# Designing a nanobody against a Bacteroidota response regulator

A phenylalanine on a helix, close to both hydrophobic and charged residues, marks this site on a response regulator from Bacteroidota. The sequence shown may be one domain of the protein.

Target: MKNSKKTILVIEDEDFISGLIAKSLREEGYNVIVTSDYKSSIKVIDTAIIDLIVSDVMLPYTGGLDIAEYVKNDARNKDVPVILVTGMDKDVISTTAINVTAILSKPFDMLELVDLVNNSLSRKPAKNEGTGQ

Starting nanobody: EVQLVESGGGLVQPGGSLRLSCAASGRTDGVFAYGWFRQAPGQEREFVALIMAKSGSTDYSDSAKGRFTISRDNAKNTVYLQMNSLKPEDTGVYFCAAVDLYSVSEAYWGQGTQVTVSS

Predicted structure:
């Protein structure tokens, strides 16, 4: 278990943003799966081992809040941390997103996202970050 | 505060090659990543390729993989897209984009350069 790469599911419909997030997290040593909608995300959650989810709130058709609710109600995945990335006011989203580990406001600092992921997976002492400490 | 100017577009036959250039100026020291996108008439912009400003790591869309290469000349603050084996479906306006390390939600965009692949 300690010798396995952690796998992060990134749910984002904007290819440039999802590509940047995925590349940044892969450079941190994570395995990353990228999906762009609710249906493909649920399929991955049901069929793969996922250690953390990063999801945009505003996805086509069904939002990241629905992903978080699905995970929380799934006995196998209820403890998987979920980080939401949103352009919504934090105060507004906090009152509706009680099922998530953290909320990151757009525009966000990529280093802030990496730190949230590392902390949610308890990776803090594994790497000396040269930034923002 | 980052300005991007594309060049190198034009008319090319199927199977041909083009090299697009994107000259970056302004506060480029804060740029986290550069990208190339394209847009056909009536369609949304489509990701083509990206390059991380610090590491130089690259990524490509499925349609670009194996045919296109993104690269960067740090001394000239210029990003390139080498496009080989061009097809009619590669026709569109090609945009350079840059993302700031501290504000990833929005990109800086160039004006675009037209690429037309036609016999």
């Amino acid at each position: 278990m300690k010798n396995s790469k952690k796998t992060i599911l990134v749910i984002e419909d904007e290819d440039f943003i999802s590509g940047l997030i995925a590349k940044s997290l892969r450079e941190e040593g994570y395995n990353v799966i990228v999906t762009s909608d609710y249906k493909s995300s649920i399929k991955v959650i049901d069929t793969a081992i996922i250690d953390l989810i990063v999801s945009d709130v505003m996805l086509p058709y069904t939002g990241g809040l629905d992903i978080a609710e699905y995970v929380k109600n799934d006995a196998r995945n209820k403890d998987v941390p979920v980080i939401l990335v949103t352009g919504m006011d934090k105060d507004v989203i906090s009152t509706t997103a009680i099922n998530v580990t953290a909320i990151l406001s757009k525009p966000f600092d990529m280093l802030e996202l990496v730190d949230l992921v590392n902390n949610s997976l308890s990776r803090k002492p594994a790497k000396n970050e040269g930034t923002g400490q | 505060e980052v300005q991007l100017v594309e060049s190198g577009g034009g008319l090319v036959q199927p199977g041909g090659s083009l090299r697009l250039s994107c000259a970056a100026s302004g506060r480029t020291d804060g740029v986290f990543a550069y990208g190339w996108f394209r847009q056909a008439p009536g369609q949304e912009r489509e990701f083509v390729a990206l390059i991380m400003a610090k590491s130089g790591s690259t990524d490509y869309s499925d349609s670009a993989k194996g045919r296109f290469t993104i690269s960067r000349d740090n001394a000239k603050n210029t990003v390139y897209l080498q496009m080989n084996s061009l097809k009619p479906e590669d026709t569109g306006v090609y945009f350079c984009a840059a993302v700031d390390l501290y504000s990833v939600s929005e990109a800086y965009w160039g004006q675009g350069t037209q690429v037309t692949v036609s016999s």

All structures and outcomes here are computed predictions, not laboratory measurements. Numbering is sequential along each chain rather than by an antibody scheme. Each trial is compared with the working design, the best so far, which initially has no reliable pose on the target. CDR1, CDR2 and CDR3 are the nanobody's binding loops.

## Trial 1: threonine 58 to glutamine, serine 103 to phenylalanine

What do an amide in CDR2 and a ring in CDR3 bring?

Result: Predicted binding is about the same, so the working design stays. Neither version docks convincingly, leaving no contacts to compare.

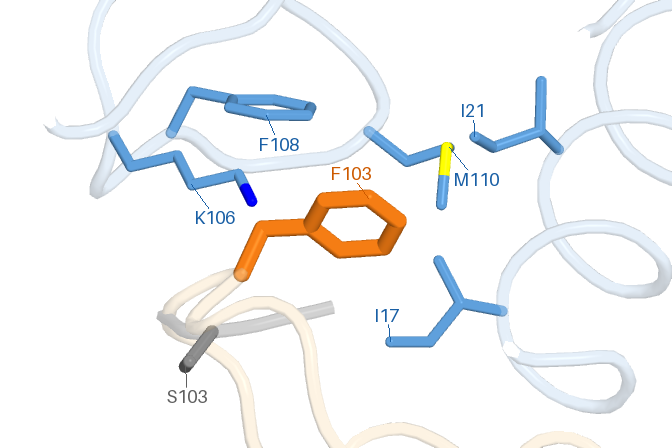
Serine 103 (gray) to phenylalanine (orange), with target Ile17, Phe108 and Met110 (blue), the old binder overlaid on the new pose. The close-ups each come from a single predicted structure, whose polar contacts are dashed; the text counts only contacts that most of the models share.

## Trial 2: methionine 52 to valine, tyrosine 102 to arginine

How does a shorter CDR2 residue combine with a positive charge in CDR3?

Result: This is a comparable predicted binder and is not adopted. Val52 only grazes target Lys23, while Arg102 brushes target Pro107 and Phe108.

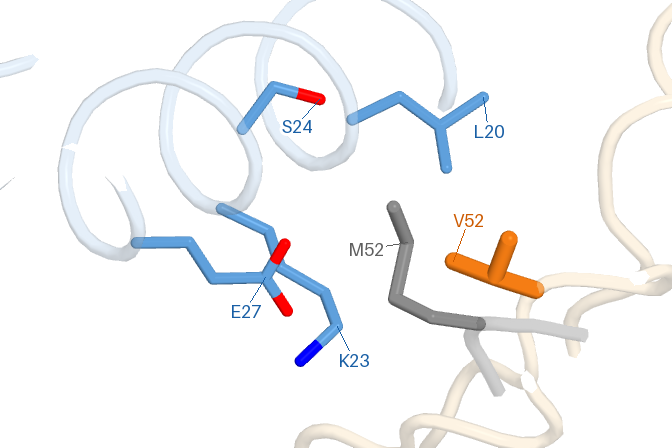
Methionine 52 to valine, with target Leu20, Lys23, Ser24 and Glu27.

## Trial 3: glycine 35 to arginine, aspartate 59 to glutamate

What if CDR1 gains a large basic residue and a CDR2 acid lengthens?

Result: The pair makes a poorer predicted binder. Without a dependable pose, contacts cannot say why.

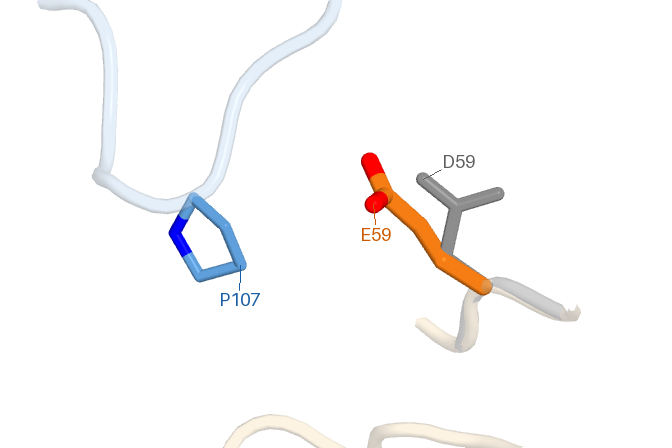
Aspartate 59 to glutamate, overlaid on the new pose, with target Pro107.

## Trial 4: leucine 50 to tyrosine, alanine 97 to proline

How do an aromatic CDR2 residue and a stiffer CDR3 base fare?

Result: They give a poorer predicted binder, still without a settled pose. Proline may strain the backbone, but its effect is not isolated.

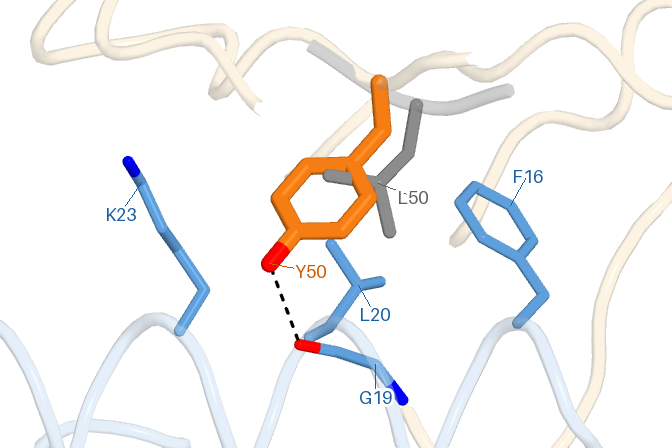
Leucine 50 to tyrosine, with target Phe16, Gly19, Leu20 and Lys23.

## Trial 5: tyrosine 34 to leucine, valine 104 to tyrosine

What happens when CDR1 loses a ring and CDR3 gains one?

Result: A poorer predicted binder emerges. Its placement is too uncertain to explain the loss.

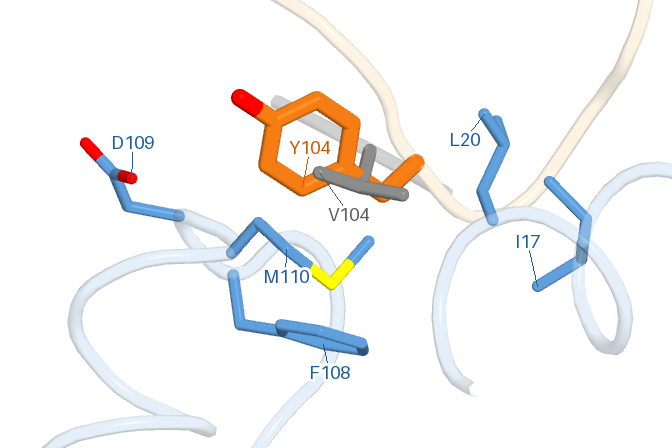
Valine 104 to tyrosine, with target Ile17, Phe108 and Met110.

## Trial 6: alanine 33 to lysine, aspartate 59 to glutamine

What follows from adding a positive charge to CDR1 and neutralizing a CDR2 acid?

Result: The variant is a poorer predicted binder, with no trustworthy contacts to interpret.

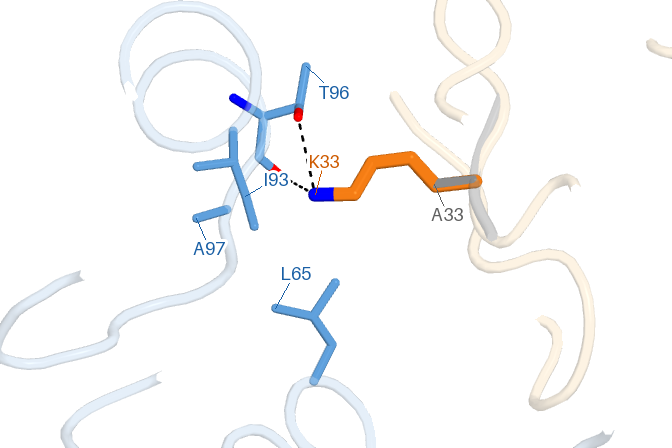
Alanine 33 to lysine, overlaid on the new pose, with target Leu65, Ile93 and Thr96.

## Trial 7: phenylalanine 32 to asparagine, tyrosine 102 to phenylalanine

What if CDR1 becomes more polar while CDR3 sheds a hydroxyl?

Result: This too is a poorer predicted binder, and its pose remains unresolved. The starting nanobody is still the working design.

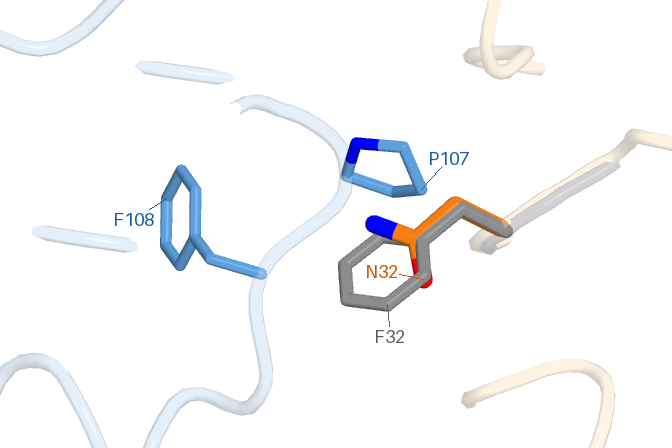
Phenylalanine 32 to asparagine, overlaid on the new pose, with target Pro107 and Phe108.

## Trial 8: phenylalanine 32 to leucine, serine 105 to glycine

How does a smaller hydrophobic CDR1 residue combine with a more flexible CDR3?

Result: The design becomes a far better predicted binder, and both replacements are carried forward. A definite pose appears, with Leu32 resting against target Leu20 and Met110, and Gly105 skimming target Ile17 and Pro107. Leucine may fit this hydrophobic patch better than a rigid ring or polar asparagine, and glycine may let CDR3 settle, but their contributions cannot be separated.

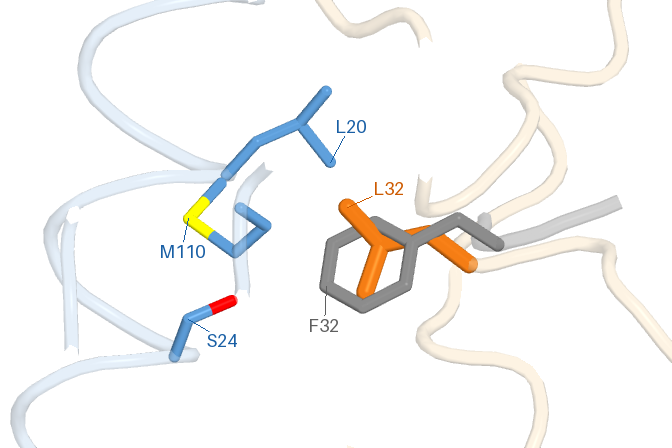
Phenylalanine 32 to leucine, with target Leu20, Ser24 and Met110.

## Trial 9: serine 57 to aspartate

What does another acid in CDR2 do?

Result: It leaves predicted binding essentially unchanged, and serine stays. Ser57 hydrogen-bonds to target Lys23 and lies against it; aspartate keeps the contact without the bond.

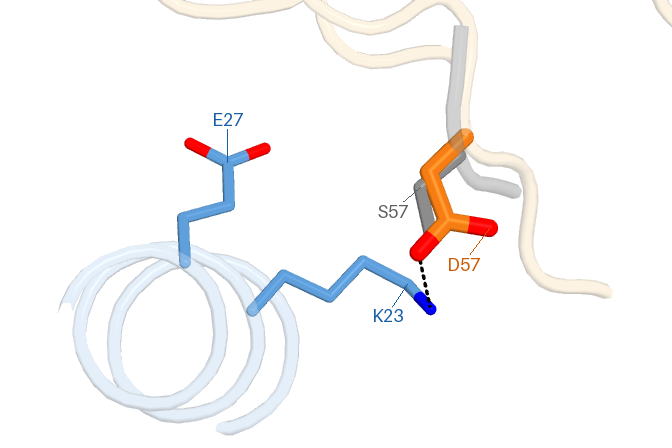
Serine 57 to aspartate, with target Lys23 and Glu27.

## Trial 10: methionine 52 to phenylalanine, leucine 101 to phenylalanine

How do new rings in both CDR2 and CDR3 fare?

Result: They make a far poorer predicted binder. In the working design, Met52 leans on target Lys23, while Leu101 contacts target Met110 and Leu111 and shares a backbone hydrogen bond with Met110. With both rings, the pose becomes unreliable, perhaps because one or both are too bulky.

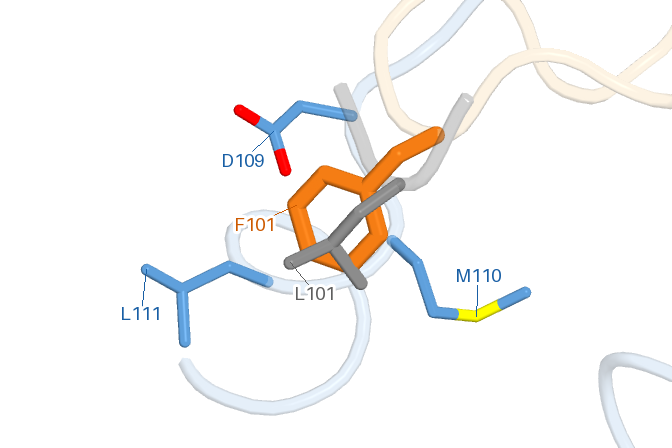
Leucine 101 to phenylalanine, with target Asp109, Met110 and Leu111.

## Trial 11: serine 55 to arginine

What if a small CDR2 hydroxyl gives way to a long basic side chain?

Result: The replacement yields a poorer predicted binder. Ser55 hydrogen-bonds to target Glu27, whereas arginine merely rests against it, despite the complementary charge. Binder Leu50 also loses its packing with target Lys23, and binder Ser57 its hydrogen bond there. A short donor seems to suit the spacing.

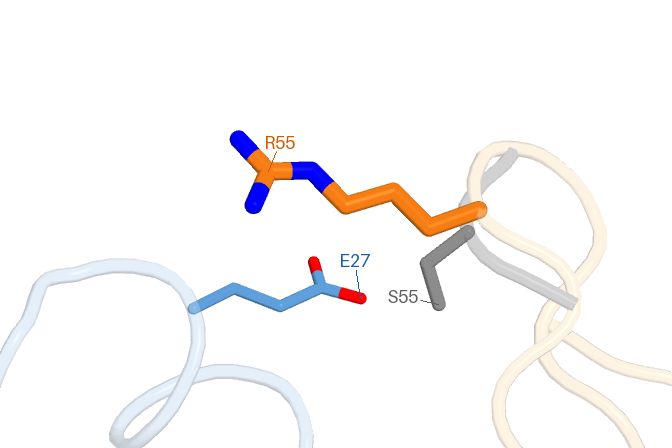
Serine 55 to arginine, with target Glu27.

## Trial 12: glutamate 106 to lysine

What does reversing a CDR3 charge do?

Result: Lysine makes a poorer predicted binder. Glu106 sits against target Pro107, which lysine scarcely reaches. Either the looser contact or the reversed charge could be responsible.

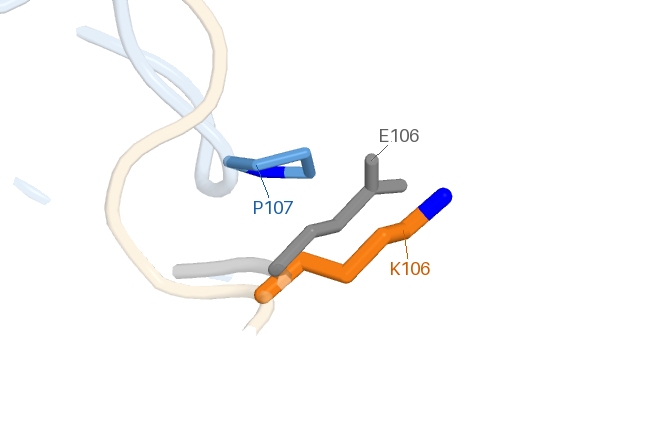
Glutamate 106 to lysine, with target Pro107.

## Trial 13: aspartate 59 to glutamine

How does this CDR2 replacement behave on its own?

Result: It produces a far poorer predicted binder. Both side chains lie against target Lys23, so the contacts alone do not explain the drop. Lost attraction between the acid and the lysine is a plausible cause.

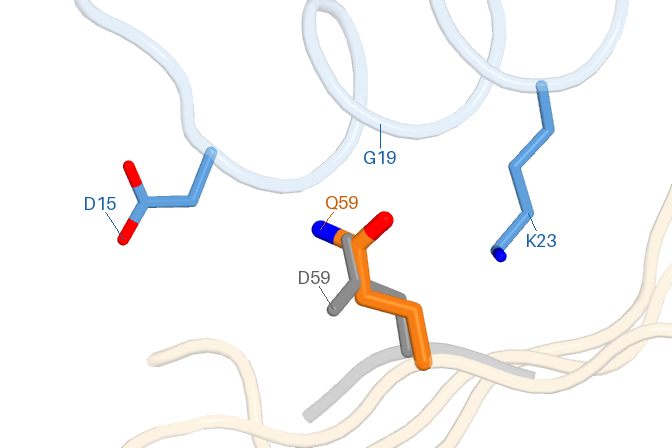
Aspartate 59 to glutamine, with target Asp15, Gly19 and Lys23.

## Trial 14: tyrosine 102 to histidine

What comes of a smaller, nitrogen-containing ring in CDR3?

Result: Histidine gives a better predicted binder and joins the working design. Tyr102 contacts target Asp109 and Leu111; His102 gives up Leu111 but stays against Asp109 and adds a hydrogen bond to it. That polar pairing probably outweighs the lost packing.

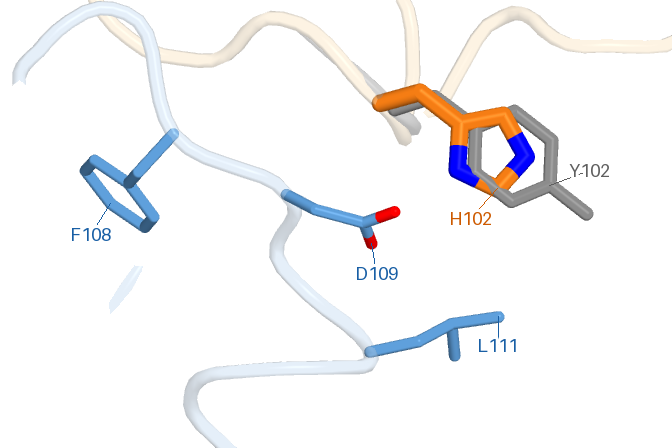
Tyrosine 102 to histidine, with target Phe108, Asp109 and Leu111.

## Trial 15: serine 57 to glycine

What happens when this CDR2 side chain is removed?

Result: The variant is a similar predicted binder, so serine remains. Position 57 loses its hydrogen bond and packing with target Lys23, and binder Leu50 also leaves that lysine. These contacts appear dispensable, which suggests that the bond to target Glu27 is the costlier loss in trial 11.

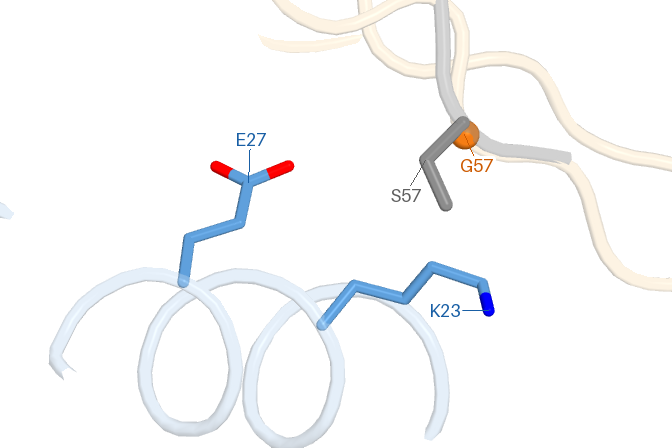
Serine 57 to glycine, with target Lys23 and Glu27.

## Trial 16: leucine 101 to valine, alanine 107 to tyrosine

What if one CDR3 residue shrinks while another grows?

Result: Together they make a better predicted binder, and both are kept. Val101 retains the backbone hydrogen bond with target Met110 and contact with target Leu111, but no longer packs against Met110. Tyr107 reaches target Phe16, whereas alanine has no steady partner. The aromatic contact may supply the gain, though neither replacement is tested alone.

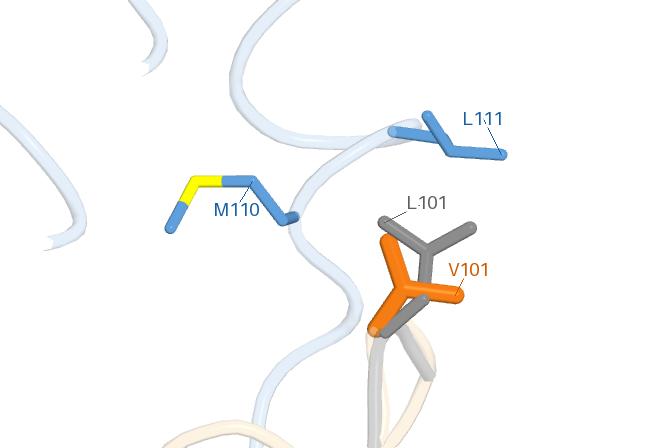
Leucine 101 to valine, with target Met110 and Leu111.

## Trial 17: leucine 32 to asparagine, tyrosine 107 to valine

How does a polar CDR1 residue combine with a smaller one in CDR3?

Result: This is a far poorer predicted binder. Asn32 only brushes target Leu20, Ser24 and Met110, where leucine packs against Leu20 and Met110. Val107 hardly reaches target Phe16, and binder Leu50 loses target Leu20. Weakened hydrophobic packing probably explains the fall, with each replacement's share unknown.

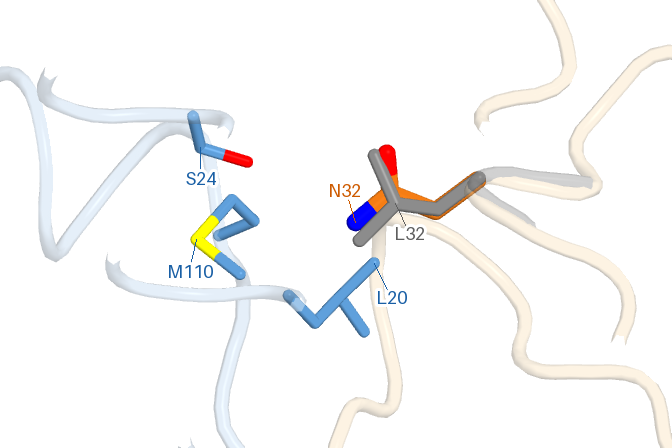
Leucine 32 to asparagine, with target Leu20, Ser24 and Met110.

## What does this target want from a binder?

The best design overall comes from trial 16. It carries Leu32, Val101, His102, Gly105 and Tyr107, and is a far better predicted binder than the start, with a confidently modelled interface.

Final nanobody: EVQLVESGGGLVQPGGSLRLSCAASGRTDGVLAYGWFRQAPGQEREFVALIMAKSGSTDYSDSAKGRFTISRDNAKNTVYLQMNSLKPEDTGVYFCAAVDVHSVGEYYWGQGTQVTVSS

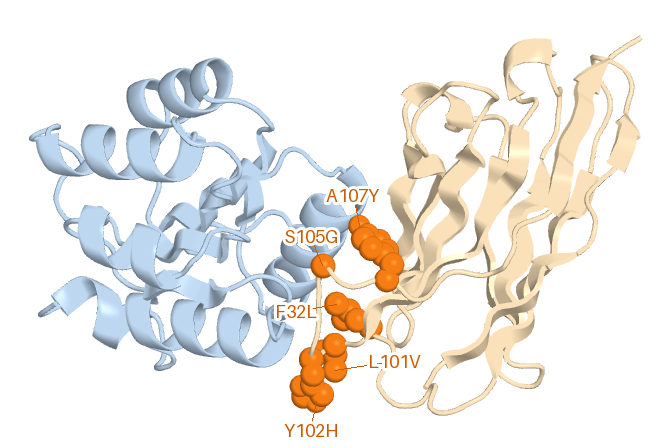
The final complex, target pale blue and binder pale orange, with side chains that differ from the start as orange spheres.

The predictions favor hydrophobic cover for target Phe16, Leu20 and Met110. Binder Leu32 bridges the latter two, binder Leu50 and Val99 span the first two, and Tyr107 joins the nanobody's framework Phe37 and Phe47 around Phe16.

Along the target's loop, binder Val101 and Val104 combine compact hydrophobic side chains with backbone hydrogen bonds to target Met110 and Phe108, respectively, and the neighboring binder position 105 is a flexible glycine. The favored polar residues on the binder are His102 for target Asp109, Ser55 for target Glu27, Asp59 beside target Lys23, and Glu106 against target Pro107. Binder position 57 tolerates both aspartate and glycine.

On the binder, the predictions disfavor neutral glutamine at 59, arginine at 55 and lysine at 106. They also argue against paired phenylalanines at 52 and 101, and against a polar residue at 32 combined with losing the ring at 107.